Q: A phenylalanine sits one place from the C-terminus of DNA distortion polypeptide 3, a protein from Gammaproteobacteria. It belongs to the site addressed by an antibody Fv, and these are the starting sequences.

Target: MKYLVKEFINEKYSKAVNILKDNLKEHYHVFYGVRLSEILFPTSEYGTDAFFKEFELINSVILPLVIFDFIDRKPIMVIGFEEVPGIDSLIDSGMEVVFLDGLSDLLLVEKLMPLFD

Starting Fv: VH: EVQLLESGGGVVQPGGSLRLSCAASGFTSGLRNMNWVRQAPGRGLEWVSAITGSGGSTYYADSVKGRFTISRDNSKNTLYLQMNSLRAEDTAVYYCAKKVLTLDPDGKVILSVYWGQGTLVTVSS VL: DIVMTQSPLSLPVTPGEPASISCRSSQSRDPNVELSLVDWYLQKPGQSPQLLIYLVSNRASGVPDRFSGSGSGTDFTLKISRVEAEDVGVYYCMQTLERPHTFGQGTRLEIK

The predicted pose of the binder on its target:
């Protein structure tokens, strides 16, 4: 065999995905492990040193949970149980970032309430 | 006033079918989960099935999967449970239930659960 | 399926005395991670169930503050600081962490 399958997601995050799936409106979907460069793009001119430096920064970051709005086809929120990497870039882009301590907090946070079914 | 009212219960032979209804009133229309929960005589509560607000996803307890179908008609604010291939162990009072999230005056998220009064299903020879 | 085990199943109480009901989840978990979502219901004689406590420790609207919930890991407790006559009924814990959602067997509270 040339390759082995890895354990990609831990128990806490896997249960968080399930809880969100059970409670989110149907047009919101949660993804785990999205690279920040998949959802952000530098505003500097393509081909410049500033562009490539900005891209390398966001390309080095993998996000925990990202909620997407499939009507608008855009990410709307990042959720983590520890400090979210790349948080400065997310805040600069106007993204909502939610930091929680435990699984029950998913159902008690005011910012998430409008997204629930 | 928010109300849930079940109907469609009755006596049926094993292998028979029944369709339960749950009429909802006083709710604002929207994408909300609904549930069926049953209670056999003298026994505890058992979750049976759930459906999303739009009806796009459905969930079933293993004991009823393949025999029961949950559905909804949002234009009538009505939830349904089609029960086929009924067995003696399906004898129970069937409740519909709805979870509601609201904000109190201090901005705290409050969970409420509304239940109907139940409808009795008896499966006997 | 996650099994919820209640203790005791029958609880005779003198009015004015405290009462305690325990509920244990079958799911094994890291003790430093809160993985159980547990609600408590009361079913009074001849009535539909009513929510008392949601998400371990939050009192539902209109529930007196003599009711409290606590717990962590796999062990959860409902406490009534002073039992009143209207508290008679069957108490159920319920987990909503995984489908199928499951109830405990019920604890019948009676005035002795």

How does the antibody sit?

A: The heavy chain (HC) meets target Glu26, Leu108, Met113, that phenylalanine (Phe116) and Asp117. The light chain (LC) lies along helical target residues, including Lys12, Lys15, Ile19, Asp22, Leu103 and Leu107. Numbering is sequential along each chain. All structures and binding changes here are computed, and none is confirmed by measurement. Each step is compared with the baseline, the best design so far.

Q: Is LC Arg99Lys an upgrade?

A: Yes, a predicted upgrade, and it becomes the baseline. In CDR-L3, lysine keeps arginine's salt bridge to target Asp22, though not its packing there. HC Ser54 gains contact with target Glu26 and HC Val109 with target Val109, while HC Gly53 loses a backbone hydrogen bond to target Asp117. The charge pairing survives, but these mixed changes give no clear cause for the gain.

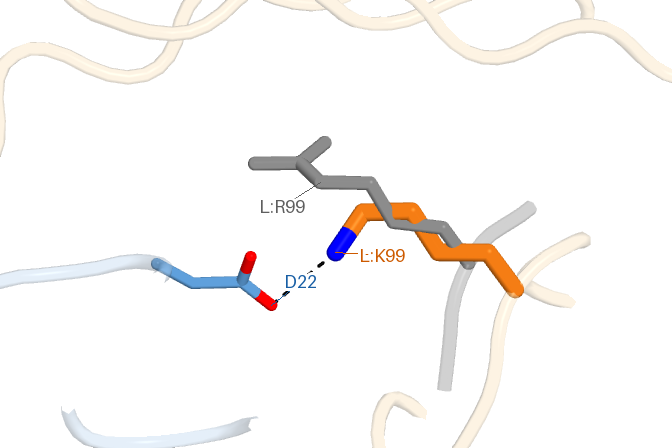
LC Arg99Lys beside target Asp22, with the old side chain in gray, the new one in orange and the target in blue. The close-ups each come from a single predicted structure, whose polar contacts are dashed; only those that persist from model to model count as bonds in the text.

Q: Is LC Asp30Leu + LC Leu55Ile likely to hurt the interaction?

A: No, predicted binding stays about the same, so the baseline stands. Leucine in CDR-L1 still packs against target Glu11, without aspartate's like charge. Isoleucine in CDR-L2 covers target Ser104, Leu107 and Leu108 as leucine does, while LC Leu37 loses target Leu103. Both mutations may be neutral, or their effects may cancel.

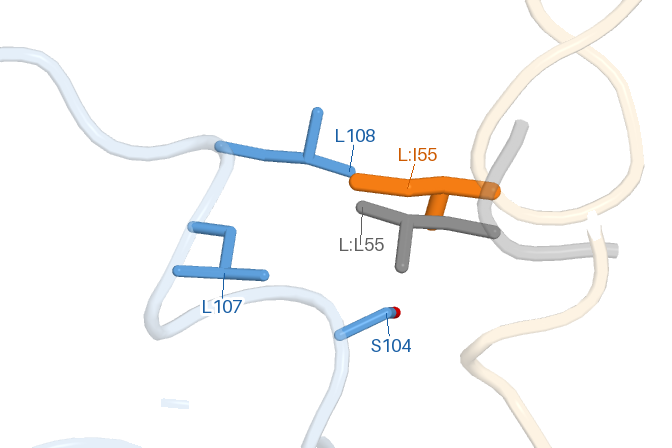
LC Leu55Ile with target Ser104, Leu107 and Leu108.

Q: Does HC Asn33Lys strengthen or weaken the complex?

A: It is predicted to weaken it. This CDR-H1 position keeps its hydrogen bond to the backbone of target Asp22 and adds a backbone bond to target Asp117. HC Thr52 and HC Gly53 also gain contacts, but LC Leu37 loses target Leu103 and LC Leu55 loses target Ser104. The longer side chain may fit less well than asparagine.

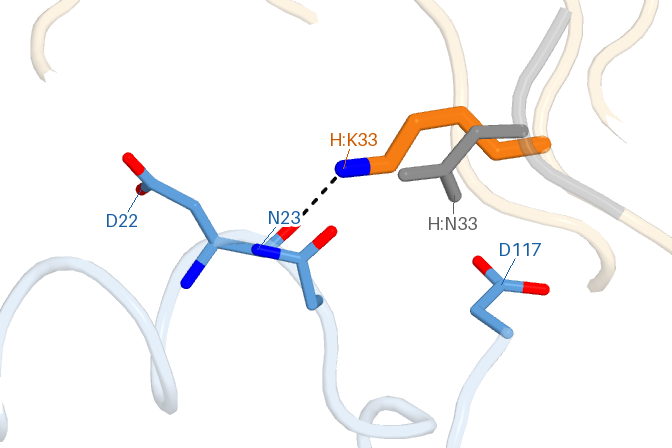
HC Asn33Lys near target Asp22, Asn23 and Asp117, with the old binder laid onto the new pose.

Q: What is the expected binding outcome of LC Leu35Pro?

A: Probably unchanged binding, and leucine stays. In the current baseline this CDR-L1 position has no lasting contact with the target, and proline adds none. The loop apparently tolerates a more constrained backbone here.

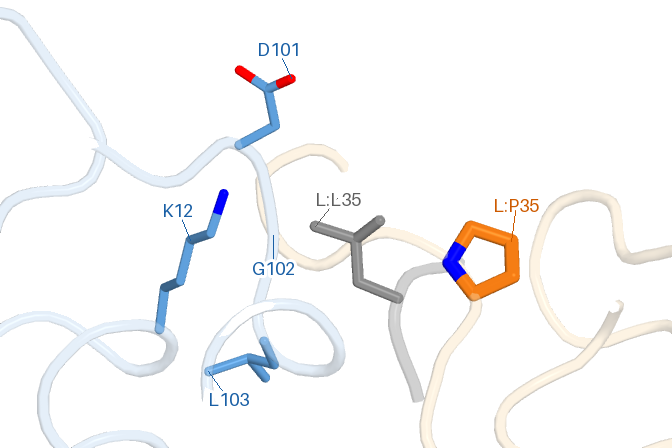
LC Leu35Pro near target Lys12, Asp101, Gly102 and Leu103.

Q: Would LC Val33Asp be an upgrade?

A: No, a large predicted downgrade, with no reliable bound arrangement. This CDR-L1 valine has no persistent target contact in the baseline, so no lost contact explains it. The loop already carries LC Asp30 and LC Glu34, and may need a compact nonpolar residue between them.

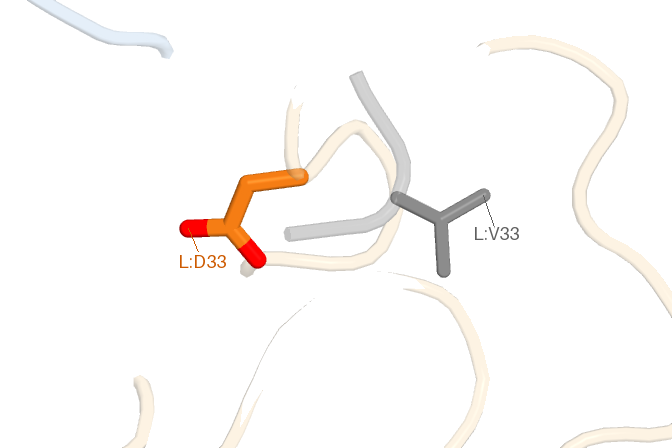
LC Val33Asp laid onto the earlier design's pose, with no target residue close enough to draw.

Q: Is LC His101Tyr likely to harm binding?

A: No, it is predicted to help, and it joins the baseline. Histidine in CDR-L3 makes no consistent contact, whereas tyrosine just grazes target Asp22. LC Val33 also gains packing against target Lys15. The larger ring might help seat the LC loops, though so light a touch explains little.

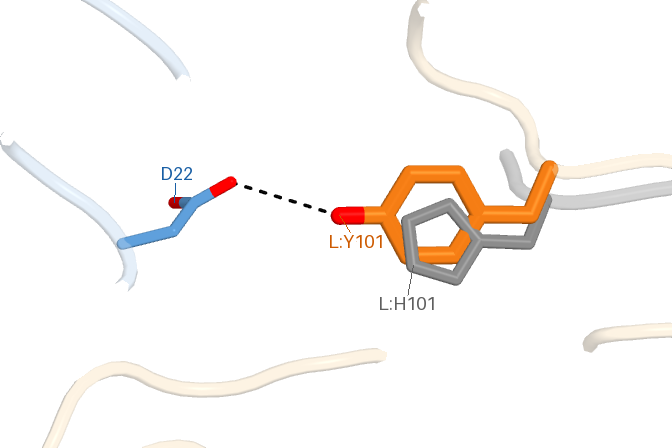
LC His101Tyr beside target Asp22.

Q: Does LC Leu55Asp make the complex stronger or weaker?

A: Much weaker in the prediction, which no longer settles on a binding position. Leucine lies against target Ser104, Leu107 and Leu108. Aspartate would offer this largely nonpolar patch less surface, and burying its charge would mean shedding water with no positive partner to compensate.

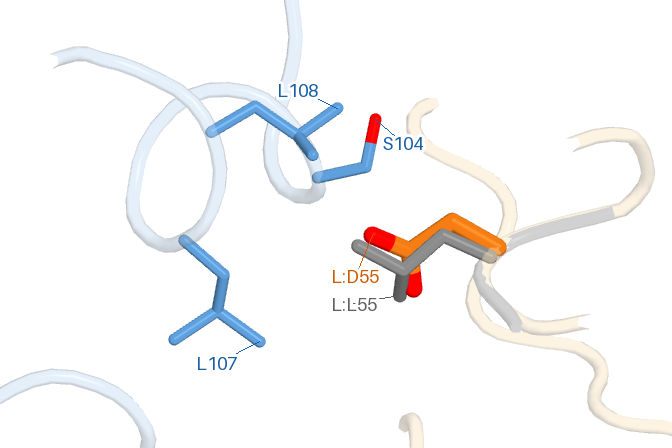
LC Leu55Asp laid onto the earlier design's pose, with target Ser104, Leu107 and Leu108.

Q: What is expected of HC Gly30Lys + HC Tyr59Asp?

A: Probably diminished binding. Neither glycine nor lysine engages the target from CDR-H1. In CDR-H2, tyrosine brushes target Lys21 and Asp22, and its replacement puts a negative charge near that Asp22. LC Val33 also loses target Lys15. Repulsion is plausible, but the two mutations cannot be judged separately.

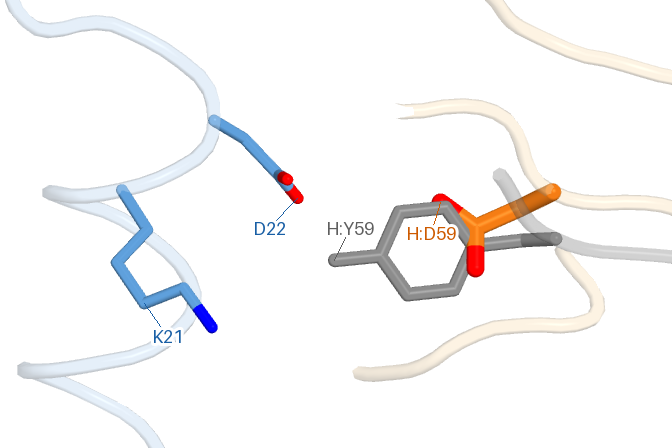
HC Tyr59Asp with target Lys21 and Asp22.

Q: Is HC Val109Ile + LC Val33Phe an upgrade?

A: No, a severe predicted downgrade that leaves no dependable pose. HC Val109 in CDR-H3 packs against target Leu108 and Met113, and LC Val33 now rests on target Glu11, Lys12 and Lys15. Both replacements are bulkier, so either or both could crowd the interface.

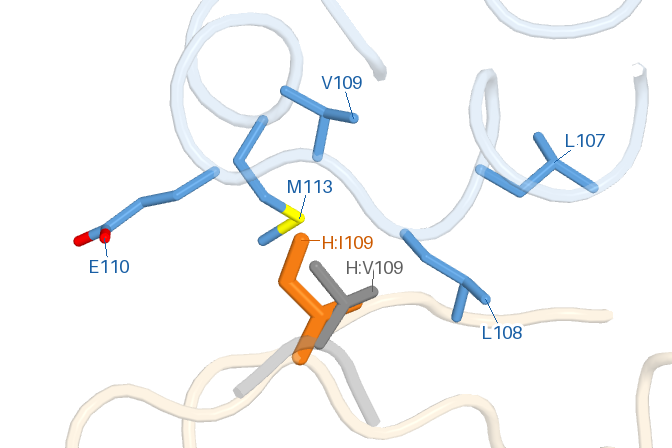
HC Val109Ile with target Leu107, Leu108, Val109, Glu110 and Met113.

Q: Is LC Glu34Thr likely to hurt the interaction?

A: Yes, it is predicted to hurt badly, and the antibody cannot be placed with confidence. The glutamate only skims target Leu103, which hardly accounts for such a loss. A shorter, uncharged, beta-branched residue may change the shape of CDR-L1.

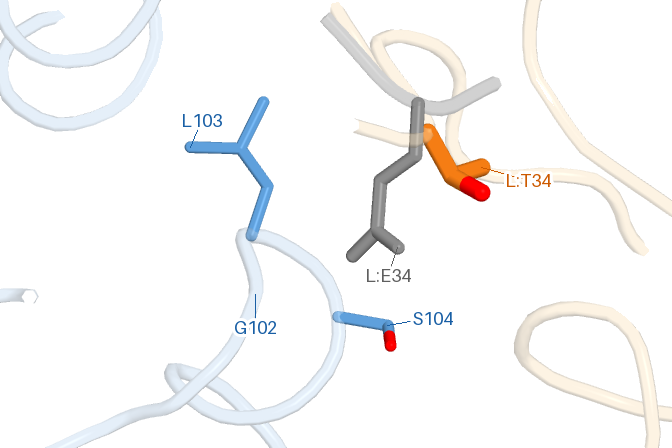
LC Glu34Thr near target Gly102, Leu103 and Ser104.

Q: Does LC Val33Gly strengthen or weaken the complex?

A: It weakens the modelled complex. Glycine gives up valine's packing against target Glu11, Lys12 and Lys15, and a new salt bridge from LC Glu34 to target Lys12 evidently does not make up for it. Together with the aspartate result, this suggests that a small hydrophobic side chain suits the spot, perhaps also steadying the loop.

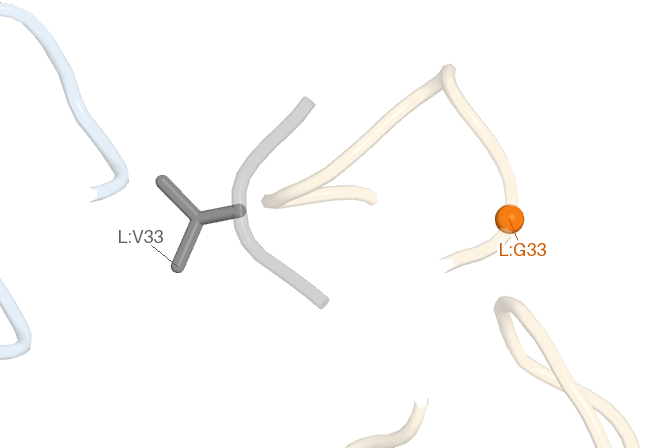
LC Val33Gly, with the old binder laid onto the new pose and no target residue close enough to draw.

Q: What is the expected binding outcome of HC Leu31Ile + HC Leu111Trp?

A: Probably improved binding, and both enter the baseline. Position 31 in CDR-H1 loses a faint touch on target Asp117. In CDR-H3, where HC Leu111 has no stable contact, tryptophan packs against target Leu107 and Phe116 and hydrogen-bonds to the backbone of that Leu107. Meanwhile HC Leu103 lets go of target Glu110 and Met113, and HC Val109 of target Leu108. A broad indole ring with an NH donor suits a nonpolar surface beside a backbone carbonyl, but neither mutation is tested alone, so the gain belongs to the pair.

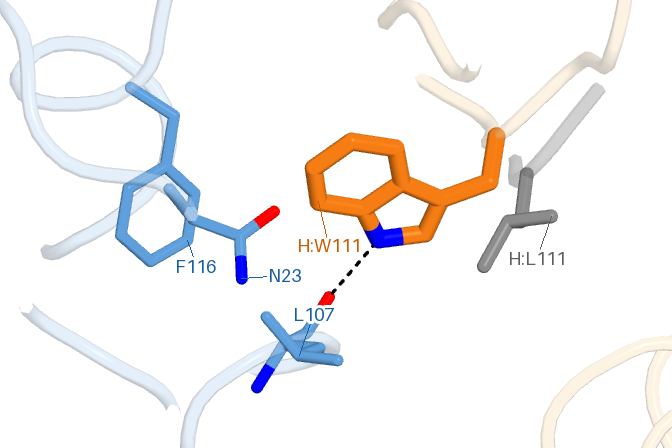
HC Leu111Trp with target Asn23, Leu107 and Phe116.

Q: On this baseline, is HC Asn33Lys an upgrade?

A: No, again a predicted downgrade. This time lysine trades asparagine's hydrogen bond to the backbone of target Asp22 for a salt bridge with the same residue. Its contacts differ between the two steps, yet it loses in both, which suggests that a short neutral amide fits better than a long charged side chain.

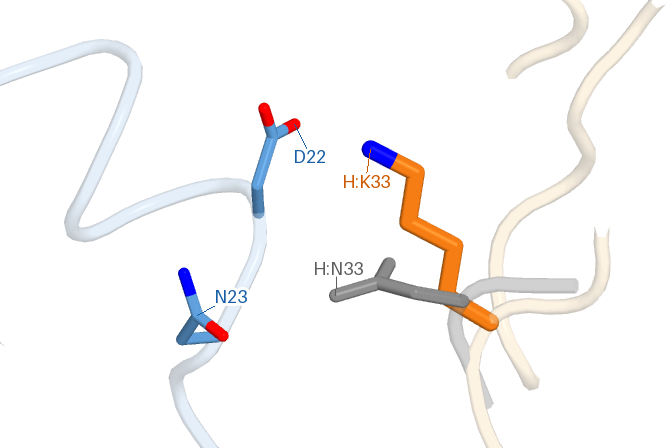
HC Asn33Lys with target Asp22 and Asn23.

Q: Is HC Gly53Ser likely to harm binding?

A: No, the predicted interaction stays much the same, and glycine is kept. Where glycine has no regular contact, serine in CDR-H2 hydrogen-bonds to the backbone of target Asp22 through both its backbone and side chain, and packs against target Asn23. HC Ser54 gains target Lys21, but HC Asn33 loses its own bond to target Asp22. It looks like an exchange of partners without net benefit.

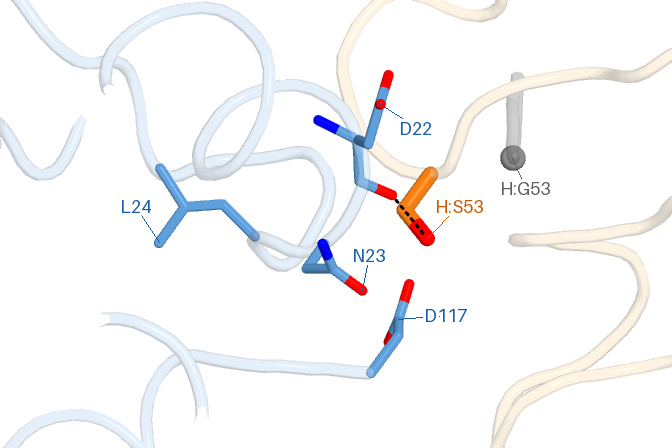
HC Gly53Ser near target Asp22, Asn23, Leu24 and Asp117.

Q: Does LC Arg29Phe strengthen or weaken the complex?

A: It is predicted to weaken it sharply, with no convincing docked structure. This CDR-L1 arginine makes only marginal contact with target Glu11, so the size of the loss is unexplained. Its positive charge might balance the acidic residues in and around the loop, which phenylalanine cannot do.

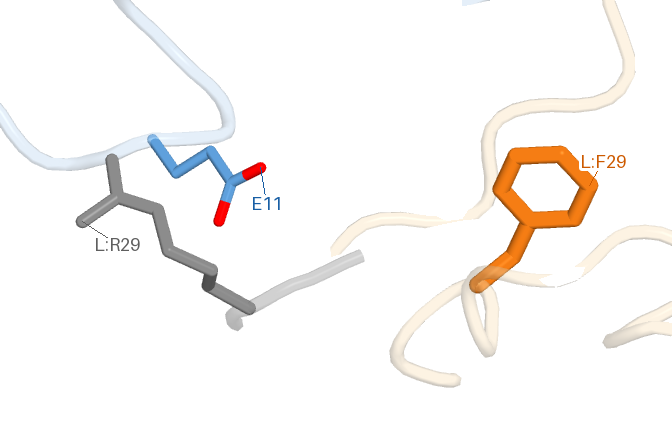
LC Arg29Phe laid onto the earlier design's pose, near target Glu11.

Q: What is the expected binding outcome of HC Leu101Val?

A: Probably greatly diminished binding. Leucine in CDR-H3 spans target Met113 and Phe116, while the shorter valine reaches only Met113. HC Trp111 loses target Phe116 too. HC Leu103 regains target Glu110 and HC Val109 regains target Leu108, without rescuing the design. Leucine's extra reach seems to hold together the packing around the phenylalanine.

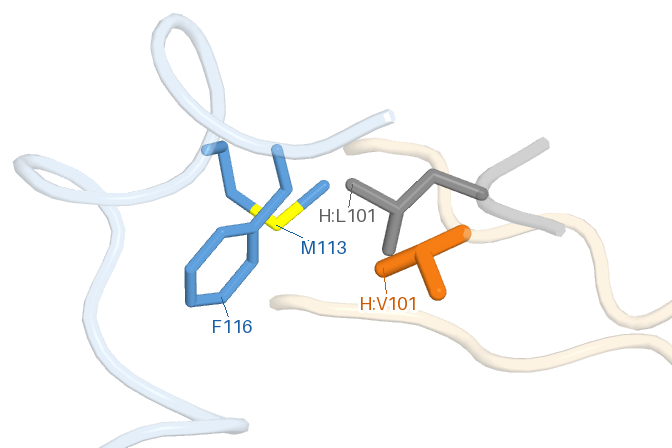
HC Leu101Val with target Met113 and Phe116.

Q: Is LC Leu55Ser an upgrade?

A: No, a large predicted downgrade. Serine keeps target Leu108 but loses Ser104 and Leu107. LC Tyr54 and LC Asn58 pick up contact with target Leu108, while LC Leu37 loses target Leu103. Since uncharged serine fares badly as well as aspartate, and the design with isoleucine holds level, the position appears to need hydrophobic bulk.

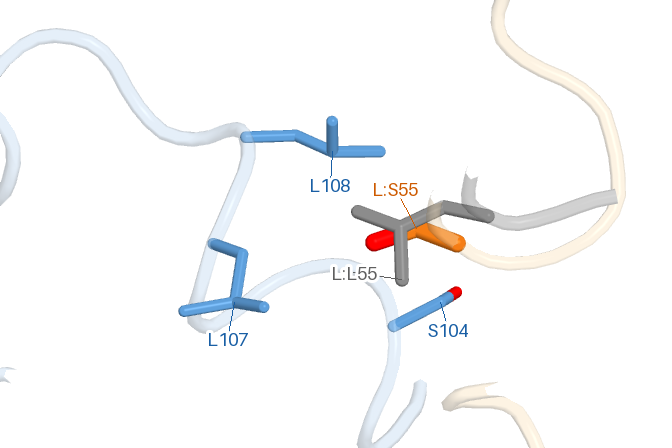
LC Leu55Ser with target Ser104, Leu107 and Leu108.

Q: Which design comes out best overall?

A: The one carrying LC Arg99Lys + LC His101Tyr + HC Leu31Ile + HC Leu111Trp. Its predicted binding is far better than the starting design's, with moderate confidence in the modelled interface.

Final Fv: VH: EVQLLESGGGVVQPGGSLRLSCAASGFTSGIRNMNWVRQAPGRGLEWVSAITGSGGSTYYADSVKGRFTISRDNSKNTLYLQMNSLRAEDTAVYYCAKKVLTLDPDGKVIWSVYWGQGTLVTVSS VL: DIVMTQSPLSLPVTPGEPASISCRSSQSRDPNVELSLVDWYLQKPGQSPQLLIYLVSNRASGVPDRFSGSGSGTDFTLKISRVEAEDVGVYYCMQTLEKPYTFGQGTRLEIK

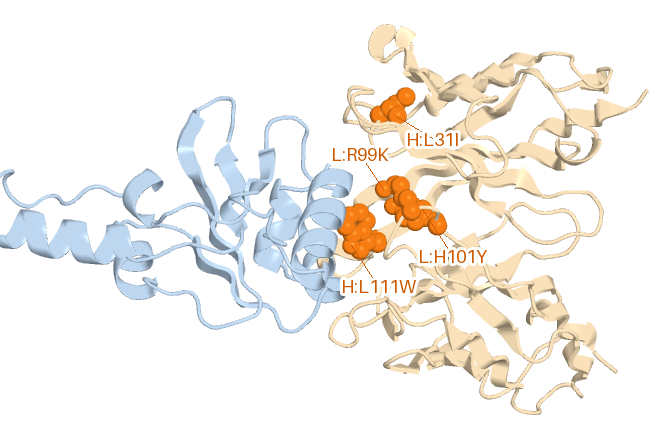
The whole final complex, with the target in pale blue, the binder in pale orange and side chains that differ from the start as orange spheres.

Q: What does this target want from a binder?

A: The predictions favor well-fitted hydrophobic cover of target Leu107, Leu108, Met113 and Phe116. That means a leucine-sized nonpolar residue at LC 55, leucine's reach at HC 101, and tryptophan at HC 111, whose support comes paired with HC Ile31. HC Val109 on target Met113 and LC Leu37 on target Ile19 and Leu103 extend that cover.

Around target Asp22, they favor lysine at LC 99 for the salt bridge, tyrosine at LC 101, and asparagine at HC 33 for the backbone hydrogen bond. The model also pairs LC Glu98 with target Lys15 and HC Arg32 with target Asp117, though neither is varied.

They favor keeping LC Arg29, LC Val33 and LC Glu34, since even lightly contacting CDR-L1 residues can be sensitive. They disfavor short polar residues at LC 55, shortening HC Leu101 and lysine at HC 33, and, less certainly, an acid at HC 59 or extra bulk at HC 109 and LC 33. A new hydrogen bond or salt bridge does not by itself improve predicted binding, especially when it displaces an existing contact.